# Tuning a two-helix minibinder against Hfx-Cass5

The target was a bacterial integron cassette protein containing an Hfx-Cass5 domain, and the binder was a 64-residue miniprotein. All structures and binding effects here are model predictions, which experiments might not bear out.

Target sequence: MVQHIPNTTVDRIEAIGIDANGSLWVKPATKTFPMMYREGMEVHWDASRQCLYSPLPREWSYLQWFCQINRAAAEQGVALVVDSQTQWNNLDQHLRDEIVRTVNKADLSG

Starting design: QTVKELLKQFKKLLPRFTKRFIEFAKRIGISMEKAIKKFKEELAHFLKNFLKEFIEVIKKELSQ

Modelled complex:
Amino acid sequence: MVQHIPNTTVDRIEAIGIDANGSLWVKPATKTFPMMYREGMEVHWDASRQCLYSPLPREWSYLQWFCQINRAAAEQGVALVVDSQTQWNNLDQHLRDEIVRTVNKADLSG
Amino acid sequence: QTVKELLKQFKKLLPRFTKRFIEFAKRIGISMEKAIKKFKEELAHFLKNFLKEFIEVIKKELSQ
Repeated sequence: MVQHIPNTTVDRIEAIGIDANGSLWVKPATKTFPMMYREGMEVHWDASRQCLYSPLPREWSYLQWFCQINRAAAEQGVALVVDSQTQWNNLDQHLRDEIVRTVNKADLSG
Repeated sequence: QTVKELLKQFKKLLPRFTKRFIEFAKRIGISMEKAIKKFKEELAHFLKNFLKEFIEVIKKELSQ
């Protein structure tokens, strides 16, 4: 029984990392977000890298950056999840653990 | 998707984009100066991508 959960599709995070400019990026395994630019959420889609990212960090922690990207995908009907195959690029273990905890809590709330 | 339909969408999208940016700026608490600078950058990004979509629709209509 679906209890007011929107029509949400689950997709894996294929890879997540911090690029040379210091920007957090998230690569979904199957979904694309070419219309993300319309939403005014400070989340962009890079078609050449096939990833979501936020423009230049201001006073955001990387966890806050991830949460915004995750929220933007969720508003588009996609619940991003982490699994044992997720590739982590240039992220320390502390941040990885926090992201995993955040994704697991969001997944449970539906 | 026609050029006319895309223009109608733009009239709805731009106010929504602007409203959401304002709510975002208030939520993170950036200064007015930083908010204006960031809005200009985000609006430029929005317009650039909307134009790309517009061009793709035109290309499709010319190819039909």

The starting design laid two helices against the target. Along the first, L13 rested on target R38, R16 and R20 paired with target E39, and F24 and I28 leaned on target W60. Along the second, K34 and K38 formed salt bridges with target E59 and E42, respectively, while H45, F46, N49, F50 and E53 gathered around target Y37. This design was the first lead, and every edit below refers to the binder.

## Round 1: K38H and E42Y

The K38H/E42Y mutant was predicted to bind less avidly than the starting design. K38 had paired with target E42, while the binder's own E42 had sat near that same acid and hydrogen-bonded to target H44. The variant could not be placed reliably, so neither edit could be singled out.

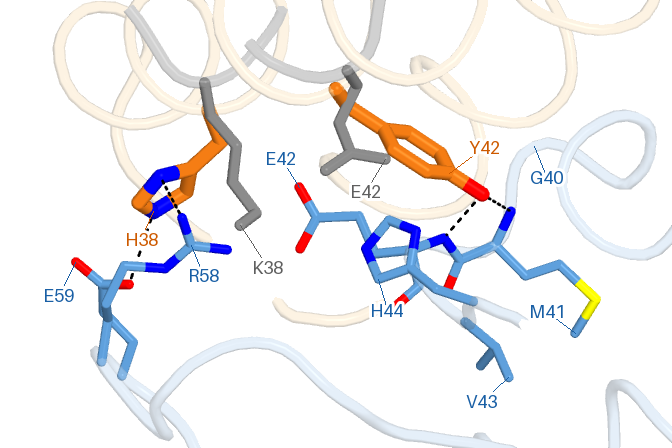
K38H and E42Y, with old side chains in gray, new ones in orange and target residues, including E42, H44 and E59, in blue. These views use one predicted model apiece and draw its polar contacts as dashes; the discussion ignores those that don't recur across predictions.

## Round 2: R20Y

For predicted binding, R20Y was highly detrimental. R20 had formed salt bridges with target E39 and E75 and a hydrogen bond to the E39 backbone. No dependable pose emerged, but a neutral ring was probably a poor partner for those acids.

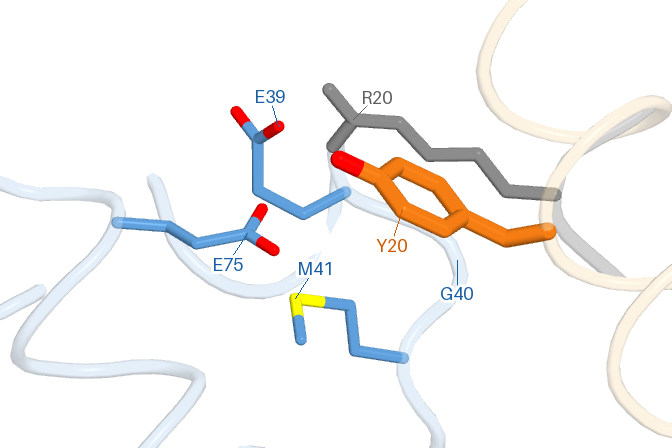
R20Y laid onto the earlier design's pose, beside target E39, G40, M41 and E75.

## Round 3: H45L

The H45L variant was expected to lose affinity. Histidine had touched target Y37 and H44, whereas leucine reached only H44. The first helix also traded contact with target G40 for M41. Losing the Y37 contact may have outweighed anything gained, and the starting design remained the current lead.

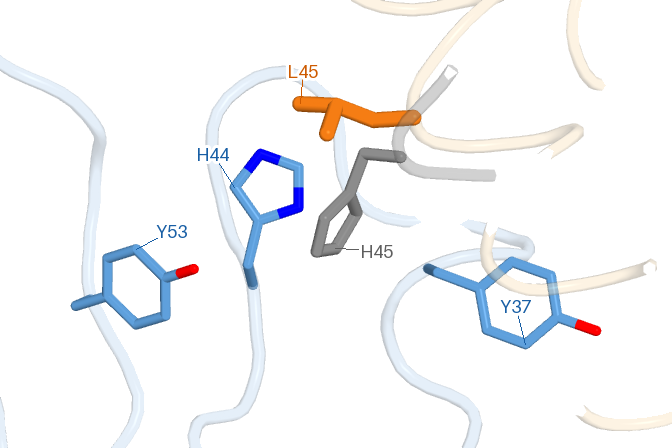
H45L with target Y37, H44 and Y53.

## Round 4: R27H and E42D

When R27H and E42D were modeled, the complex was strongly destabilized and its arrangement became uncertain. R27 had sat near the like-charged target R71, and binder E42 had hydrogen-bonded to target H44. The shorter aspartate might have fallen short of that histidine, though neither edit was tested alone.

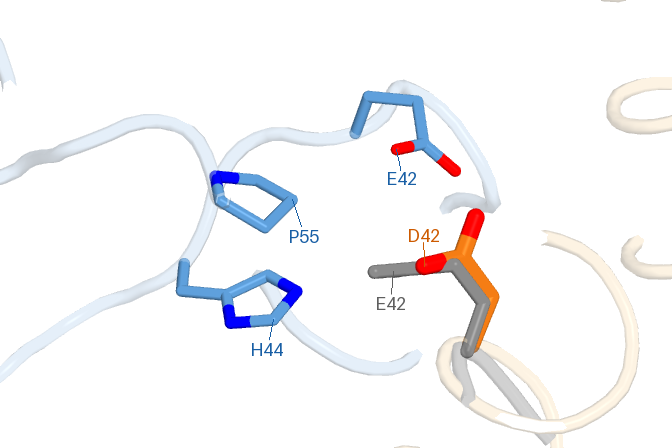
E42D superimposed on the earlier pose, near target E42, H44 and P55.

## Round 5: F50S and E53Q

With F50S and E53Q, the binder fell far behind the current lead in the predictions. F50 had rested against target Y37, and E53 against target M35 and Y37. The pair removed an aromatic ring and a charge together, and there was no trustworthy structure to show which mattered.

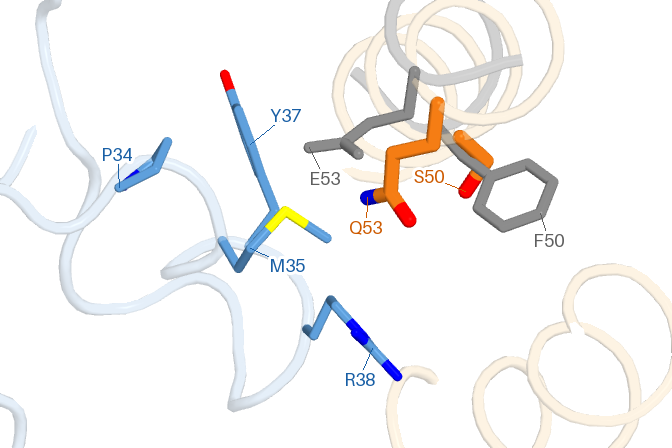
F50S and E53Q with target P34, M35, Y37 and R38.

## Round 6: F21I and F46Y

The F21I/F46Y mutant was predicted to bind less tightly than the current lead. F21 had only grazed target G40 and E42, while F46 had lain against target Y37 and R38. With the variant's placement unresolved, the contacts did not explain the loss.

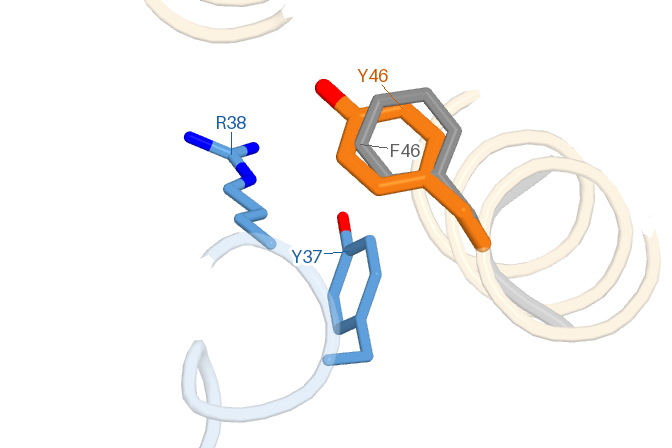
F46Y beside target Y37 and R38.

## Round 7: F24V

F24V was detrimental to computed binding. The phenylalanine on the first helix had spanned target E42 and W60. Valine is also hydrophobic but much shorter, and probably could not cover that surface, although no reliable pose confirmed this.

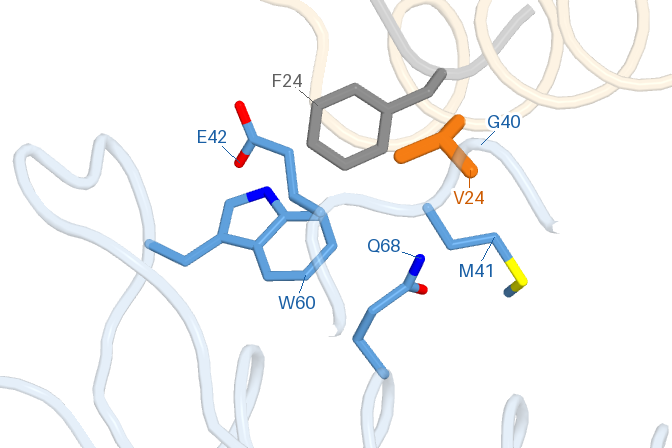
F24V with target M41, E42, W60 and Q68.

## Round 8: F21D

The F21D variant was expected to lose a great deal of affinity. It had no convincing placement, even though F21 had made only marginal contact. Aspartate may have been repelled by target E42, or the missing ring may have loosened the binder's own core.

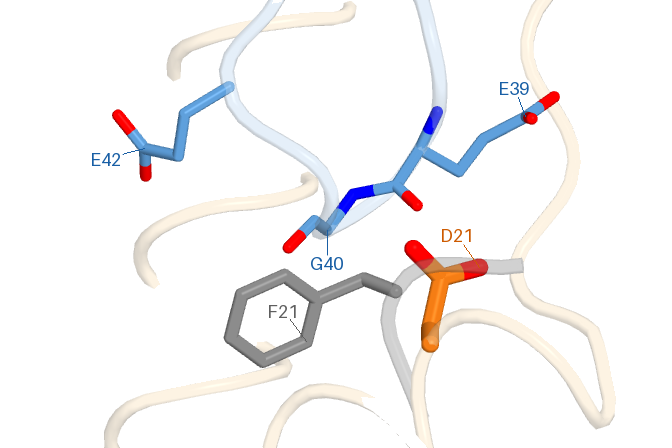
F21D near target E39, G40 and E42.

## Round 9: R20K

When R20K was modeled, the complex was stabilized. Lysine kept the salt bridges to target E39 and E75, gave up the backbone hydrogen bond, and nestled against target E39 and M41. Binder F17 moved from target G40 to M41, F21 joined it there, and Q9 gained a hydrogen bond to target R38.

The slimmer cation apparently let the first helix settle around M41 while still satisfying the acids. R20K was carried forward in the current lead.

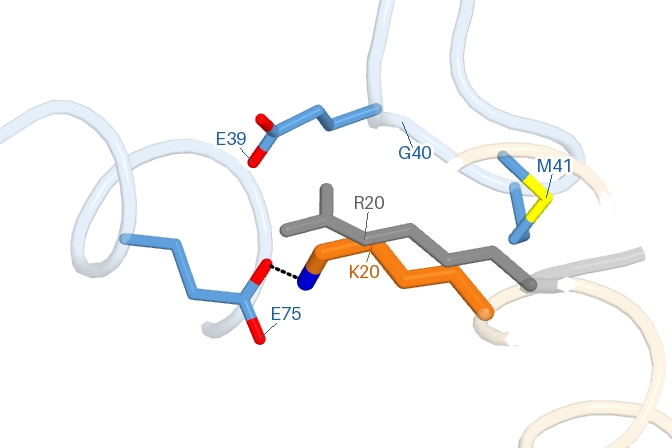
R20K among target E39, G40, M41 and E75.

## Round 10: F24L

With F24L, the binder was predicted to underperform the current lead by a wide margin. By now F24 touched target M41, E42, W60 and Q68. The leucine variant could not be positioned with confidence, but together with valine it suggested that hydrophobicity alone was insufficient here.

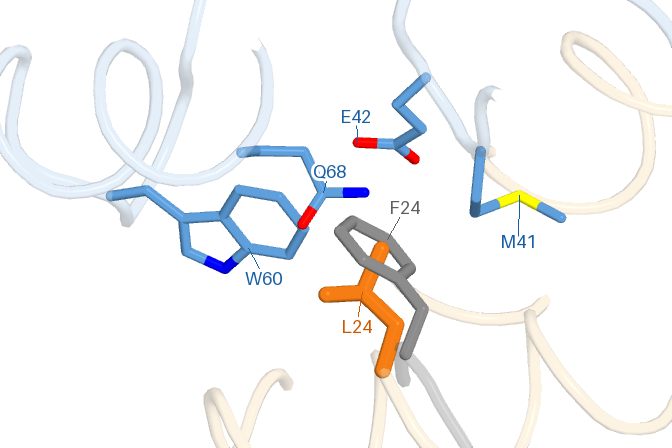
F24L with target M41, E42, W60 and Q68.

## Round 11: F50S

The F50S mutant was predicted to bind far less avidly than the current lead. No clear pose emerged, but a small, polar serine would hardly replace a ring against target Y37, and it might also weaken the helix. F50S alone could therefore have accounted for round 5, leaving the effect of E53Q unknown.

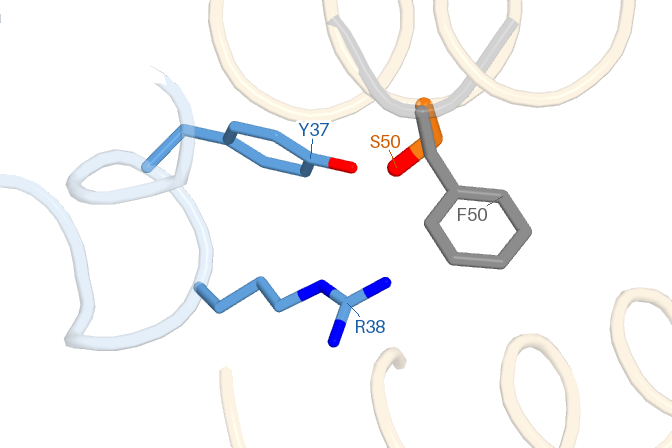
F50S beside target Y37 and R38.

## Round 12: L13R

For modeled binding, L13R was severely detrimental. Like leucine, arginine lay against target R38, and it even added a salt bridge to target E39. However, it brought a positive charge close to R38, and that repulsion plausibly cost more than the bridge returned.

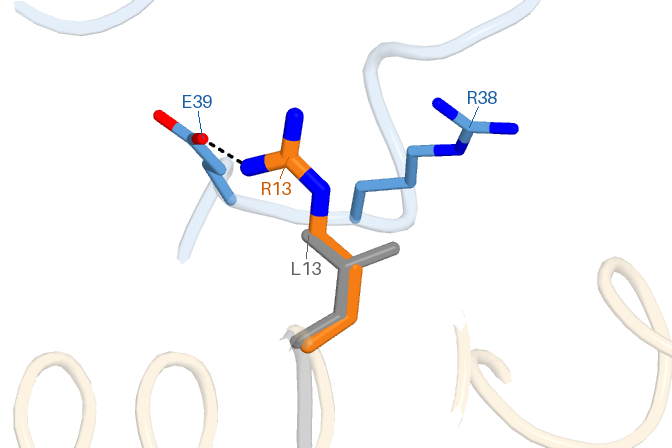
L13R with target R38 and E39.

## Round 13: F17D and R27D

The F17D/R27D variant was expected to suffer a large drop in affinity. F17 had covered target M41, while R27 had hydrogen-bonded to target Q68 and leaned on R71. An acid near R71 looks attractive on paper, but one against methionine does not. With paired edits and an uncertain structure, the cause stayed open.

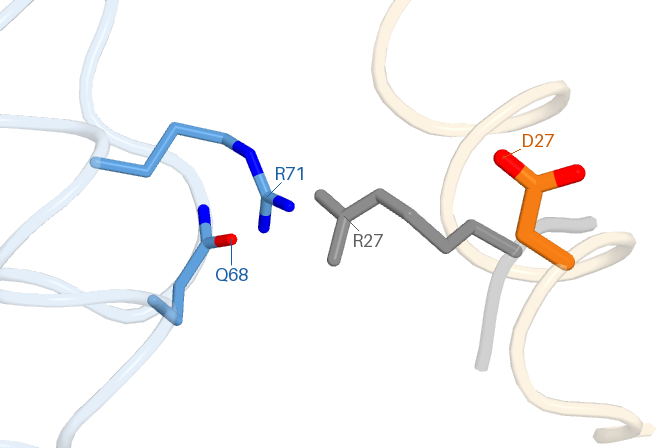
R27D laid onto the earlier pose, beside target Q68 and R71.

## Round 14: K20M

When K20M was modeled, the complex was greatly destabilized and had no well-defined arrangement. Methionine resembles lysine in shape but cannot form its salt bridges with target E39 and E75. Taken with R20Y, this pointed to a need for positive charge at position 20.

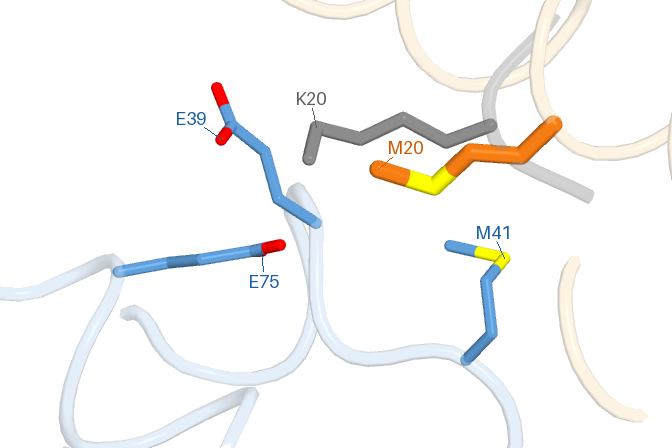
K20M overlaid on the earlier pose, with target E39, M41 and E75.

## Round 15: R16Y

With R16Y, the binder trailed far behind the current lead in predicted binding. R16 had lain along target E39 and formed a salt bridge with it. The new contacts could not be established, but removing a cation from this acidic patch again seemed costly.

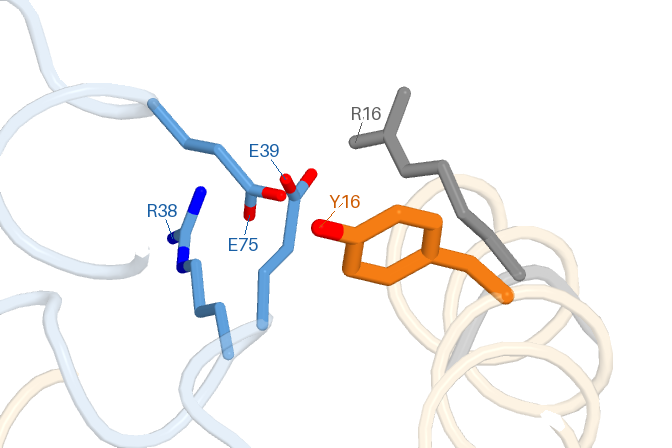
R16Y placed on the earlier pose, near target R38, E39 and E75.

## Round 16: F21W and K38R

The F21W/K38R mutant was predicted to bind more avidly than the current lead. Tryptophan kept the contact with target M41 and extended to target E42. The binder's new R38 retained lysine's salt bridges with target E42 and E59, and shifted its packing from target E42 to R58 despite their like charges. Binder E53 lost its contact with target Y37.

The broader ring, the longer cation or both might have helped. The two edits were carried forward together.

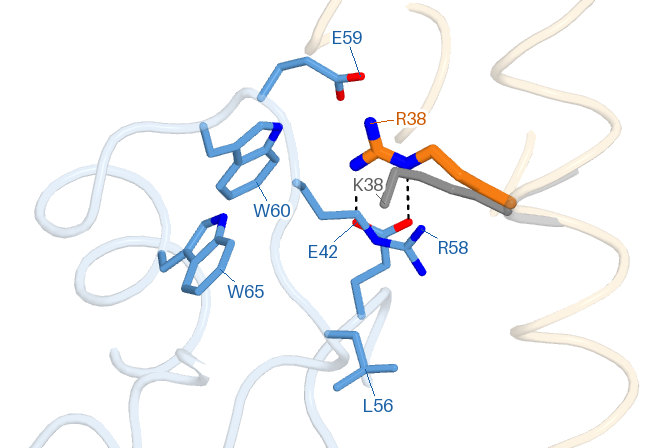
K38R among target E42, R58, E59 and W60.

## Round 17: F24I

F24I was strongly detrimental to predicted binding. Isoleucine held on to target M41 but lost E42, W60 and Q68. Binder K20 stopped packing against target E39, and W21 exchanged its packing on target E42 for a hydrogen bond. As with valine and leucine, an aliphatic side chain seemed unable to match the ring's reach.

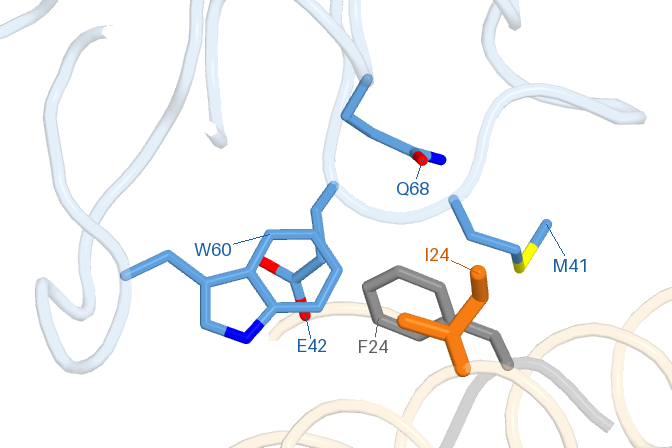
F24I with target M41, E42, W60 and Q68.

## Round 18: K34E

The K34E variant was expected to gain affinity. Lysine had paired with target E59, whereas glutamate paired with the neighboring R58, at the price of sitting near E59. The acid may have offset the positive charge crowded where binder R38 met target R58. K34E was kept.

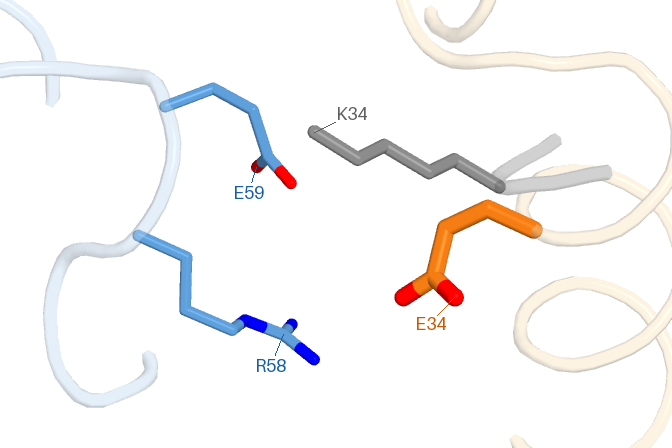
K34E beside target R58 and E59.

## The final design

The best design of the series carried R20K, F21W, K34E and K38R, and its predicted binding was far better than that of the start, with a confidently modeled interface.

Final sequence: QTVKELLKQFKKLLPRFTKKWIEFAKRIGISMEEAIKRFKEELAHFLKNFLKEFIEVIKKELSQ

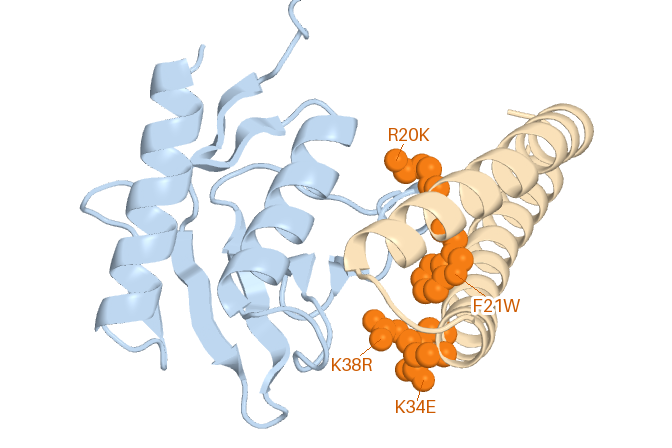
The whole final complex, with the target in pale blue, the binder in pale orange and side chains that differ from the start as orange spheres.

## What this target wants from a binder

On the first helix, the predictions favored positive charges at positions 16 and 20, facing the acidic patch of target E39 and E75, with lysine preferred to arginine at 20. They also favored aromatic side chains around target M41. The clearest case was F24, which reached across to target W60, while the support for F17 and W21 came from paired edits. Against target R38, leucine at 13 did much better than arginine.

On the second helix, the favored combination was E34 and R38, offering complementary charges to target R58, E59 and E42. Farther along, H45, F46, N49 and E53 surrounded target Y37, with histidine preferred to leucine at 45. F50 also appeared worth keeping, although it was not among the final contacts and may partly support the binder's fold.

The predictions argued against neutral replacements at 16 or 20, aliphatic ones at 24, an acid at 21, a cation at 13 and serine at 50. Above all, they favored choosing each charge with all of its target neighbors in mind, since a new salt bridge alone did not ensure better modeled binding.